# Mutating a nanobody against a PadR family regulator

The starting design was a nanobody (VHH) set against a PadR family transcriptional regulator from Acidobacteriota, possibly a single domain of that protein. All structures and outcomes here are computed predictions, and real binding may differ.

Target sequence: MEPLSEAVLFILLSLAEQPRHGYSILKDVEEMSAGRVLLSTGTLYGALRRLLEDRWIERVKQQDTTRGKVAYRLTGSGLTRVQHEMERMKHITRLARVRVAAKEA

Starting nanobody: QVQLQESGGGLVQPGGSLRLSCIASGRTISDGSMGWFRQVPGKERTFVSGIYWSDGETYYVNSVKGRFTISRDRAKNTVYLQMNSLKPEDTAVYYCAAMDSDELKDYWGQGTQVTVSS

Structure prediction before any mutation:
């Protein structure tokens, strides 16, 4: 399984906090990344399409709400995928600390 | 098919104002949202502001909050971006976008140049 792109990881993290609409995701990703990740709508919607197909996120159906304002939330399998990515990053960080410390010695 | 036409760009001094308009034609936008993105040469297109068509909820990137106001006129299928207190860093090509949230498709205009210079 390929590592998550930085954009996809931030999208999933944004949805792990709470369900969000598309523009809310764009804004939250910019804030979490300190401006390093700026999503276009094409990038966002391409990612959302793939995440929906993989069933890592799902649409939130709102009964009395505004037609055309779709929210998304993280599924149980999406949470598992994020946790797996966190474990991968923890491993990389541990390796980096060892290798960087050896170089500095 | 949705066709978008921007207008209202131009040259303005720092501290000045411009109002961008984007008229949608073809299929009526009834679902989703419209918004504005901007692009500086050599960089990717970035989000500026958006509005949900149905309820009018608005979003802004932090760098334009308090200076830019997005609005919509549903009868005219038009979205506006009122840009006040313009700064040189606002110089960019501004693109109107329409997003169909059901199909996850976006539509783009041709862009309008905004130049903020003394």
């Amino acid at each position: 399984m390929e590592p998550l792109s930085e954009a996809v990881l931030f999208i999933l993290l944004s949805l792990a906090e709470q369900p969000r609409h598309g523009y809310s995701i764009l804004k939250d990703v910019e804030e979490m990344s300190a401006g390093r990740v700026l999503l276009s709508t094409g990038t966002l919607y391409g990612a959302l399409r793939r995440l929906l197909e993989d069933r890592w996120i799902e649409r939130v159906k709102q009964q009395d709400t505004t037609r055309g304002k779709v929210a998304y939330r993280l599924t149980g399998s999406g949470l598992t995928r994020v946790q797996h990515e966190m474990e991968r990053m923890k491993h990389i960080t541990r390796l980096a600390r060892v290798r960087v410390a050896a170089k500095e010695a | 098919q949705v066709q978008l036409q921007e207008s209202g760009g131009g040259l303005v001094q720092p501290g000045g104002s411009l109002r961008l308009s984007c008229i949608a034609s073809g299929r009526t936008i009834s679902d989703g949202s419209m918004g504005w993105f901007r692009q500086v040469p050599g960089k990717e297109r970035t989000f500026v502001s958006g509005i949900y068509w149905s309820d009018g909820e608005t979003y802004y990137v932090n760098s334009v909050k308090g200076r830019f106001t997005i609005s919509r006129d549903r009868a005219k299928n038009t979205v506006y971006l009122q840009m006040n207190s313009l700064k040189p860093e606002d110089t960019a090509v501004y693109y109107c976008a329409a997003m169909d949230s059901d199909e996850l498709k976006d539509y783009w205009g041709q862009g309008t140049q905004v130049t903020v210079s003394s």

Numbering runs sequentially along each chain, without an antibody scheme. Residues belong to the nanobody unless labelled as the target's.

The nanobody gathered around target Y23, a helix residue contacted by S33 and M34 in CDR1, framework F47, Y52 and Y59 in CDR2, and M99 in CDR3. On one side, D55 and E57 in CDR2 formed salt bridges with K69 in a target loop. On another, CDR3 lay against the helix carrying target T41, Y45 and R49.

## S54R/M99E/D106S

S54R/M99E/D106S was predicted to be neutral, so the starting design stayed. S54 had hydrogen-bonded to the backbone of target R67, M99 had rested against target Y23, T41 and Y45, and D106 had hydrogen-bonded to target T41 and G42. The variant could not be placed reliably, leaving its new contacts unknown.

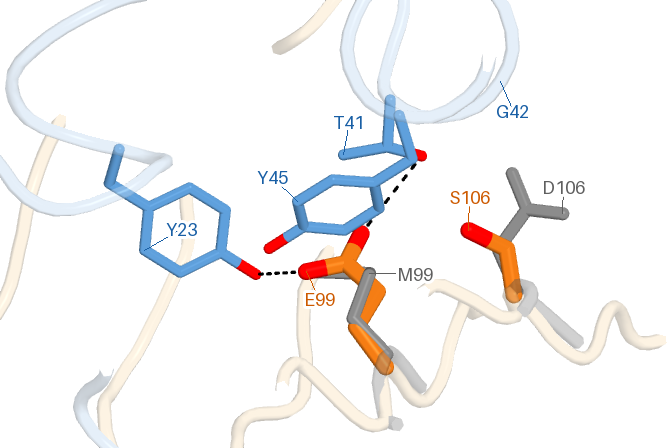
M99E and D106S with target Y23, T41, G42 and Y45, with old side chains gray, new ones orange and target residues blue. Each close-up shows one of several predicted models, with close polar atoms joined by dashes; the discussion ignores those that don't recur across predictions.

## G32L/S33H/M99K

The combination G32L/S33H/M99K was predicted to be deleterious. G32 had grazed target G68, while S33 and M99 had lain against target Y23. No dependable pose emerged, but larger CDR1 side chains may have crowded the tyrosine, or lysine's charge may have suited methionine's site poorly.

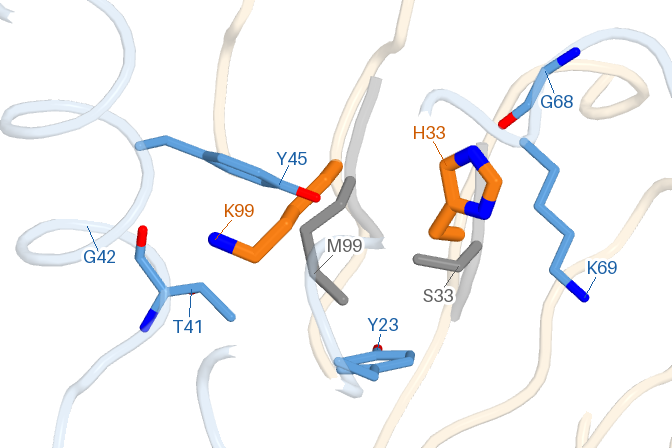
M99K and S33H, overlaid on the earlier pose, with target Y23, T41 and Y45.

## G32E/G50Y/S54W

G32E/G50Y/S54W was predicted to be deleterious, and its placement was uncertain. G32 and G50 had only brushed target G68 and Y23, respectively. Replacing glycines adds bulk and restricts the backbone, while tryptophan may have disrupted the bond from S54 to target R67.

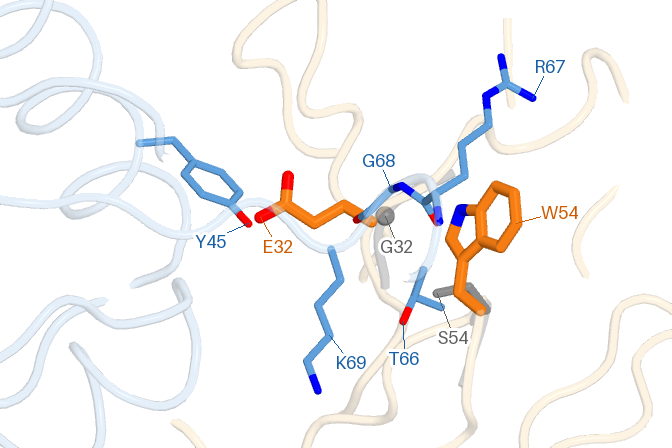
S54W and G32E, overlaid on the earlier pose, with target T66, R67, G68 and K69.

## S30N/S54D/Y59W

Next came S30N/S54D/Y59W, which was predicted to be deleterious. S30 and S54 had sat by target R67, and Y59 against target Y23 and S24. Aspartate near arginine looks attractive, but no reliable complex supported that pairing, and the larger ring at 59 may have fitted poorly.

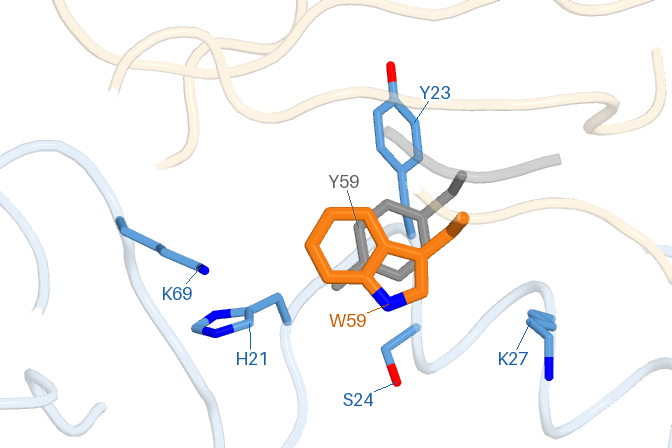
Y59W with target H21, Y23, S24 and K27.

## G50N/Y52E/E57D

G50N/Y52E/E57D was predicted to be deleterious. Y52 had lain against target H21, Y23 and K69 and hydrogen-bonded to the backbone of target G22 and Y23. Losing that ring is a plausible cause, although without a trustworthy pose it cannot be separated from filling position 50 or shortening the acid at 57.

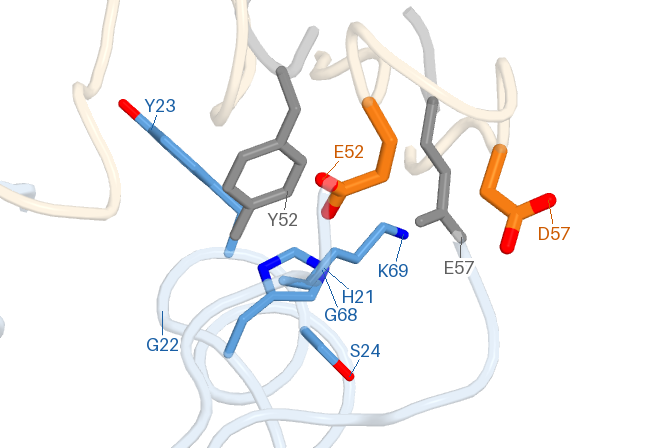
Y52E and E57D with target H21, G22, Y23 and K69.

## D31A/Y59F

The pair D31A/Y59F was predicted to be deleterious. D31 had touched target G68, and Y59 target Y23 and S24. The mutations removed a carboxylate and a hydroxyl, but neither had a modelled polar bond. The old contacts do not explain the result, and the new ones were unresolved.

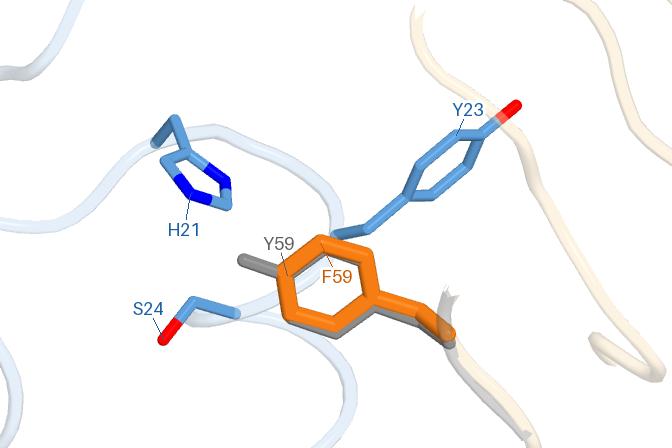
Y59F with target H21, Y23 and S24.

## Y59T/M99E/D106S

Y59T/M99E/D106S was predicted to be strongly beneficial and became the best design so far. E99 still lay against target Y23 and now hydrogen-bonded to both it and target Y45. A carboxylate suits tyrosine hydroxyls, which methionine engages poorly. The smaller T59 touched target Y23 and K27, while S106 gave up aspartate's hydrogen bonds and only skimmed target T41 and Y45.

The surroundings shifted too. The backbone hydrogen bond to target Y23 passed from M34 to G35, F37 gained contact with target Y23 and L26, and Y52 lost its packing against target Y23 and its bond to target G22. M99E/D106S had been neutral alongside S54R, so either T59 enabled this arrangement or R54 had obstructed it.

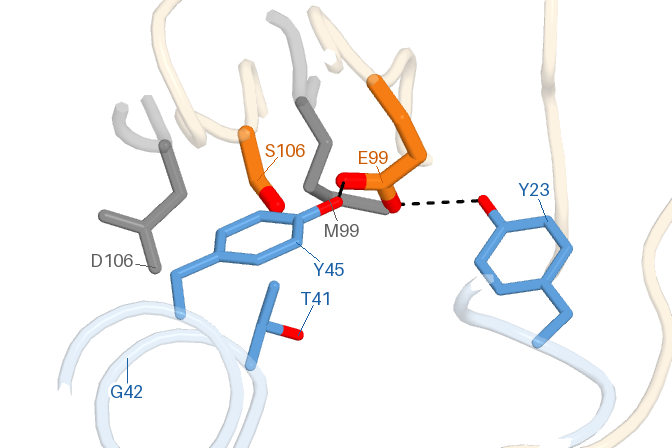
M99E and D106S with target Y23, T41, G42 and Y45.

## Y52F/S106V

Against this new design, Y52F/S106V was predicted to be strongly deleterious. Y52 had rested on target K69, and S106 lightly on target T41 and Y45. Both mutations removed a hydroxyl, and the pose became unreliable. Those modest contacts do not account for so large a loss.

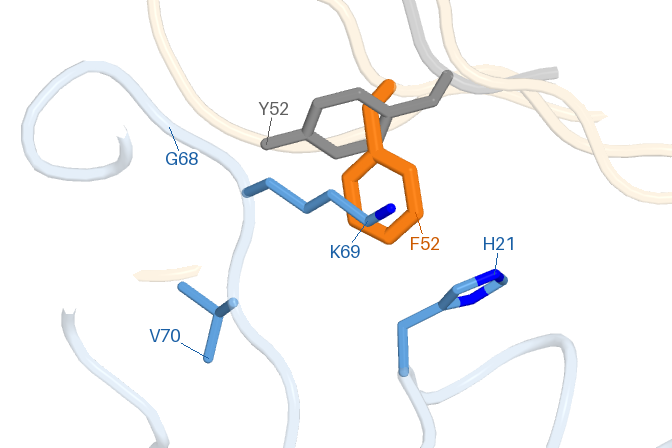
Y52F with target H21, G68, K69 and V70.

## G35R/Y52M/L104I

G35R/Y52M/L104I was predicted to be strongly deleterious, with no clear placement. Arginine may have crowded the backbone bond from G35 to target Y23. The variant also removed the ring beside target K69 and reshaped L104, which had nestled against target Y45 and R49.

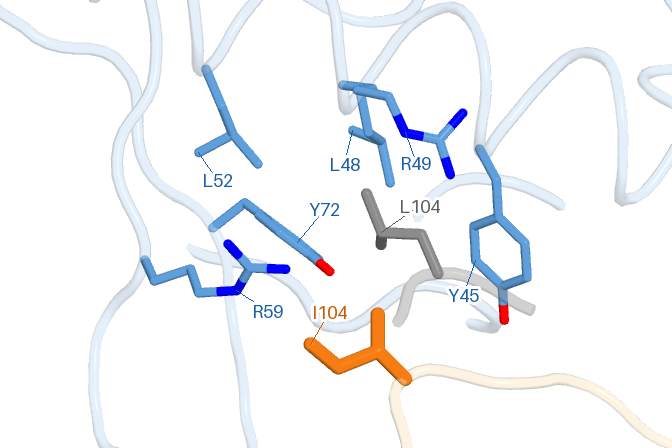
L104I, overlaid on the earlier pose, with target Y45, L48 and R49.

## S33L/Y52D/E99L

The variant S33L/Y52D/E99L was predicted to be strongly deleterious. Leucine cannot reproduce the hydrogen bonds from E99 to target Y23 and Y45, which offers a likely reason. However, S33 beside target Y23 grew and Y52 beside target K69 shrank at the same time, and no secure pose distinguished their effects.

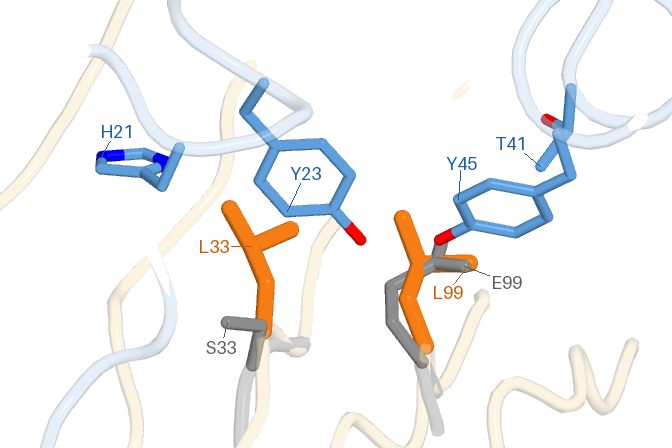
E99L and S33L, overlaid on the earlier pose, with target Y23, T41 and Y45.

## S30I/L104V

S30I/L104V was predicted to be strongly deleterious. S30 had scarcely reached target R67, whereas L104 had lain against target Y45 and R49 and made a backbone hydrogen bond to the latter. Although the new pose was uncertain, the shorter valine, which branches next to the backbone, seems the likelier cause.

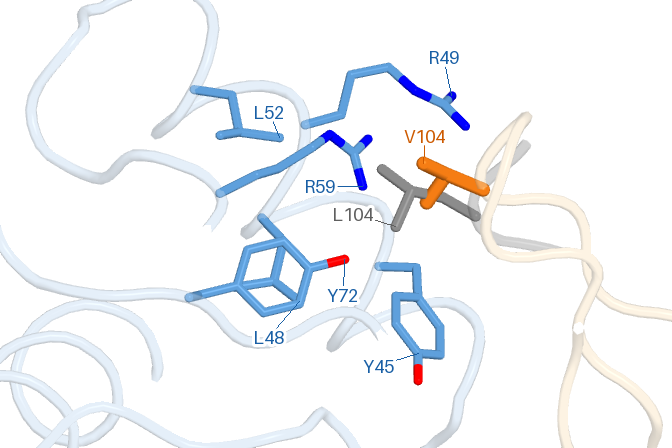
L104V with target Y45, L48 and R49.

## Y52L/E57F

Together, Y52L/E57F was predicted to be strongly deleterious and left the complex poorly defined. Both original residues had engaged target K69, Y52 by packing and E57 by a salt bridge. Two hydrophobic replacements probably served that charged lysine less well.

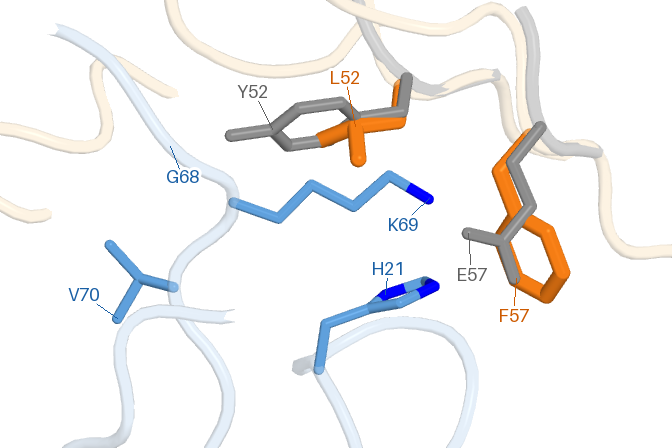
Y52L and E57F, overlaid on the earlier pose, with target H21, K69 and V70.

## Y52F/D102H/L104I

Y52F/D102H/L104I was predicted to be strongly deleterious, without a credible pose. D102 had made only slight contact with target R59, though its charge may have helped. Y52F, by target K69, and L104I, by target Y45 and R49, had each appeared in an unfavorable variant already, but neither was isolated.

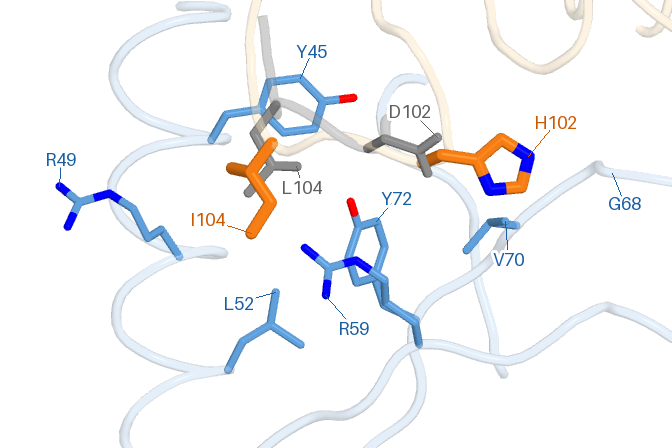
L104I and D102H with target Y45, R49, R59 and V70.

## L104F/S106M

The CDR3 pair L104F/S106M was predicted to be strongly deleterious. Both mutations enlarged residues that had faced target Y45. Crowding against that helix is a reasonable guess, though the variant's position was too uncertain to confirm it.

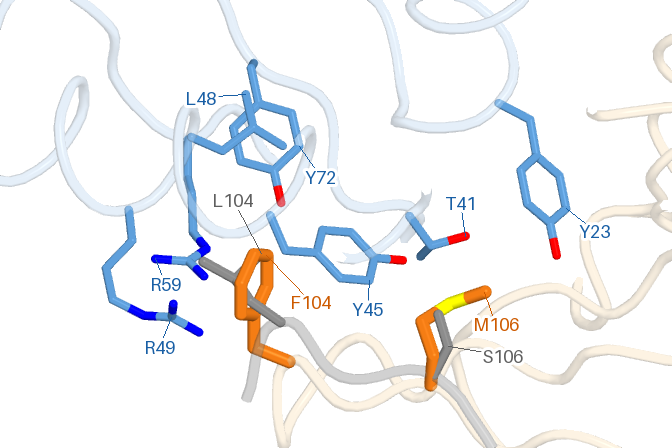
L104F and S106M, overlaid on the earlier pose, with target T41, Y45 and R49.

## Y52S/D55L/L104M

Y52S/D55L/L104M was predicted to be strongly deleterious and yielded no reliable structure of the complex. It removed the ring of Y52 and the salt bridge of D55 from target K69. Methionine kept position 104 hydrophobic, but may not have matched leucine's fit against target Y45 and R49.

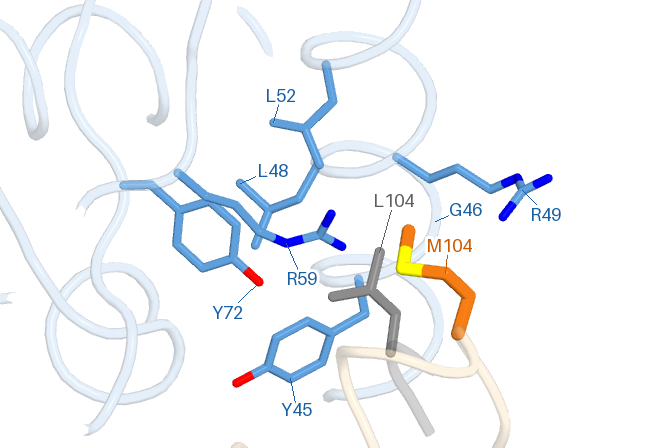
L104M with target Y45, L48 and R49.

## S33T/I51R

S33T/I51R was predicted to be strongly deleterious. S33 had lain against target Y23, with I51 just grazing it. Threonine adds only a methyl group, while arginine puts a long, charged chain at a position that often helps pack a nanobody's core. That may have unsettled CDR2, but the pose was unresolved.

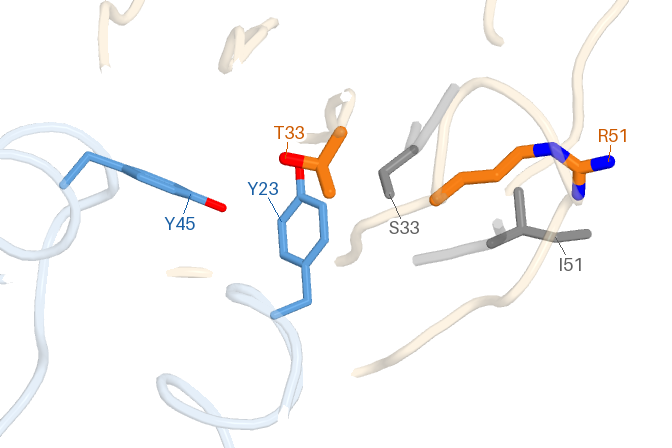
S33T and I51R with target Y23 and Y45.

## S30T/S101A/S106K

The set S30T/S101A/S106K was predicted to be strongly deleterious, with no convincing placement. S101 had touched target V70 and made a backbone hydrogen bond to target R59, which alanine could in principle keep. S30 had been peripheral, so the long lysine near target T41 and Y45 is one possible cause.

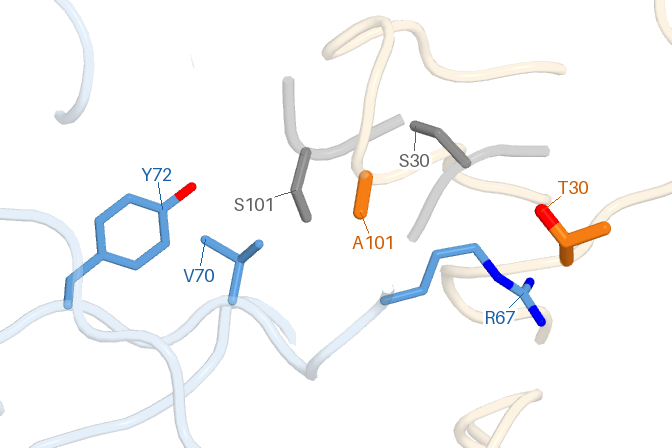
S101A and S30T, overlaid on the earlier pose, with target R67, V70 and Y72.

## S33P/E57D

S33P/E57D was predicted to be beneficial and was carried forward as the best design so far. P33 kept serine's contact with target Y23, and proline may have stiffened CDR1 while offering a nonpolar surface to the aromatic ring. D57 retained the salt bridge with target K69 and now also packed against it. Either mutation could have supplied the gain. E57D had earlier appeared in a deleterious variant, showing why one member of a group is hard to judge.

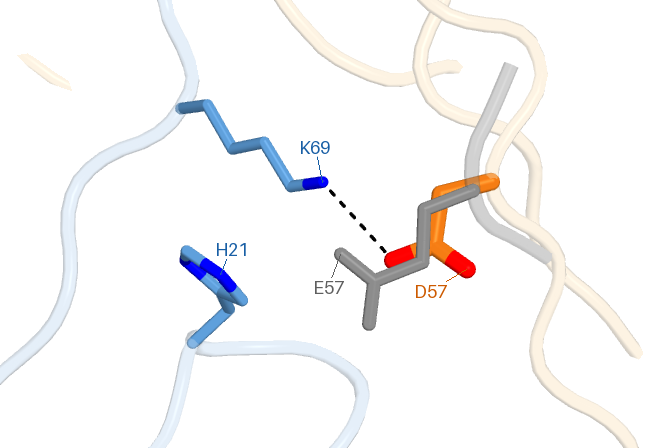
E57D with target H21 and K69.

## D31W/G35F/D57E

D31W/G35F/D57E was predicted to be strongly deleterious, and no dependable pose was found. Tryptophan removed the salt bridge that D31 now made with target R67, and phenylalanine may have crowded the backbone bond from G35 to target Y23. Glutamate at 57 had been tolerated before, making the CDR1 mutations the likelier causes.

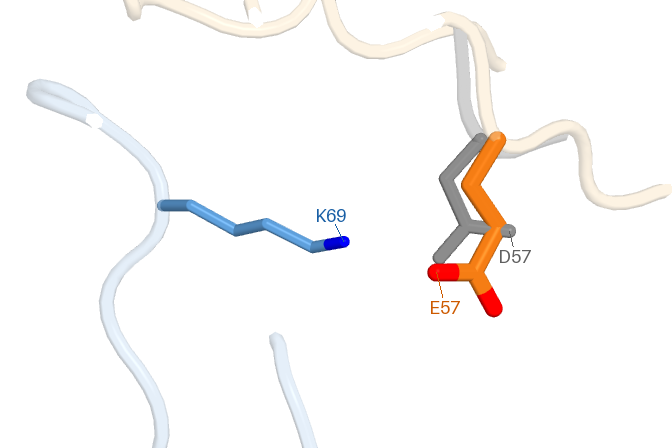
D57E, overlaid on the earlier pose, with target K69.

## The resulting design

The best design overall carried S33P/E57D/Y59T/M99E/D106S. It was predicted to be far better than the start, with a confidently modelled interface.

Final nanobody: QVQLQESGGGLVQPGGSLRLSCIASGRTISDGPMGWFRQVPGKERTFVSGIYWSDGDTTYVNSVKGRFTISRDRAKNTVYLQMNSLKPEDTAVYYCAAEDSDELKSYWGQGTQVTVSS

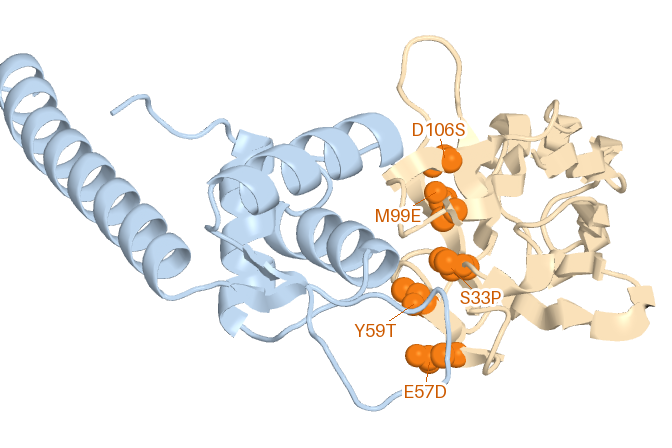
The whole final complex, with the target pale blue, the nanobody pale orange and side chains that differ from the start as orange spheres.

## What this target wants

The predictions favor an interface built around target Y23: glutamate at 99 to hydrogen-bond with it and target Y45, proline at 33 and phenylalanines at 37 and 47 to pack against it, and glycine at 35 for a close backbone bond.

At the target's basic loop, they favor acids, with D31 pairing with target R67, and D55 and D57 with target K69, flanked by Y52. In CDR3, they favor leucine at 104 against target Y45, L48 and R49, and a small serine at 106, which in the final model hydrogen-bonded to target T41. A compact T59 sat against target K27, while N62 hydrogen-bonded to target K27 and E31.

The predictions disfavored variants that put bulk at 35 or 106, removed the acids facing the basic loop, or replaced Y52 or L104, even conservatively. Because mutations always came in groups, these preferences for single positions remain inferences.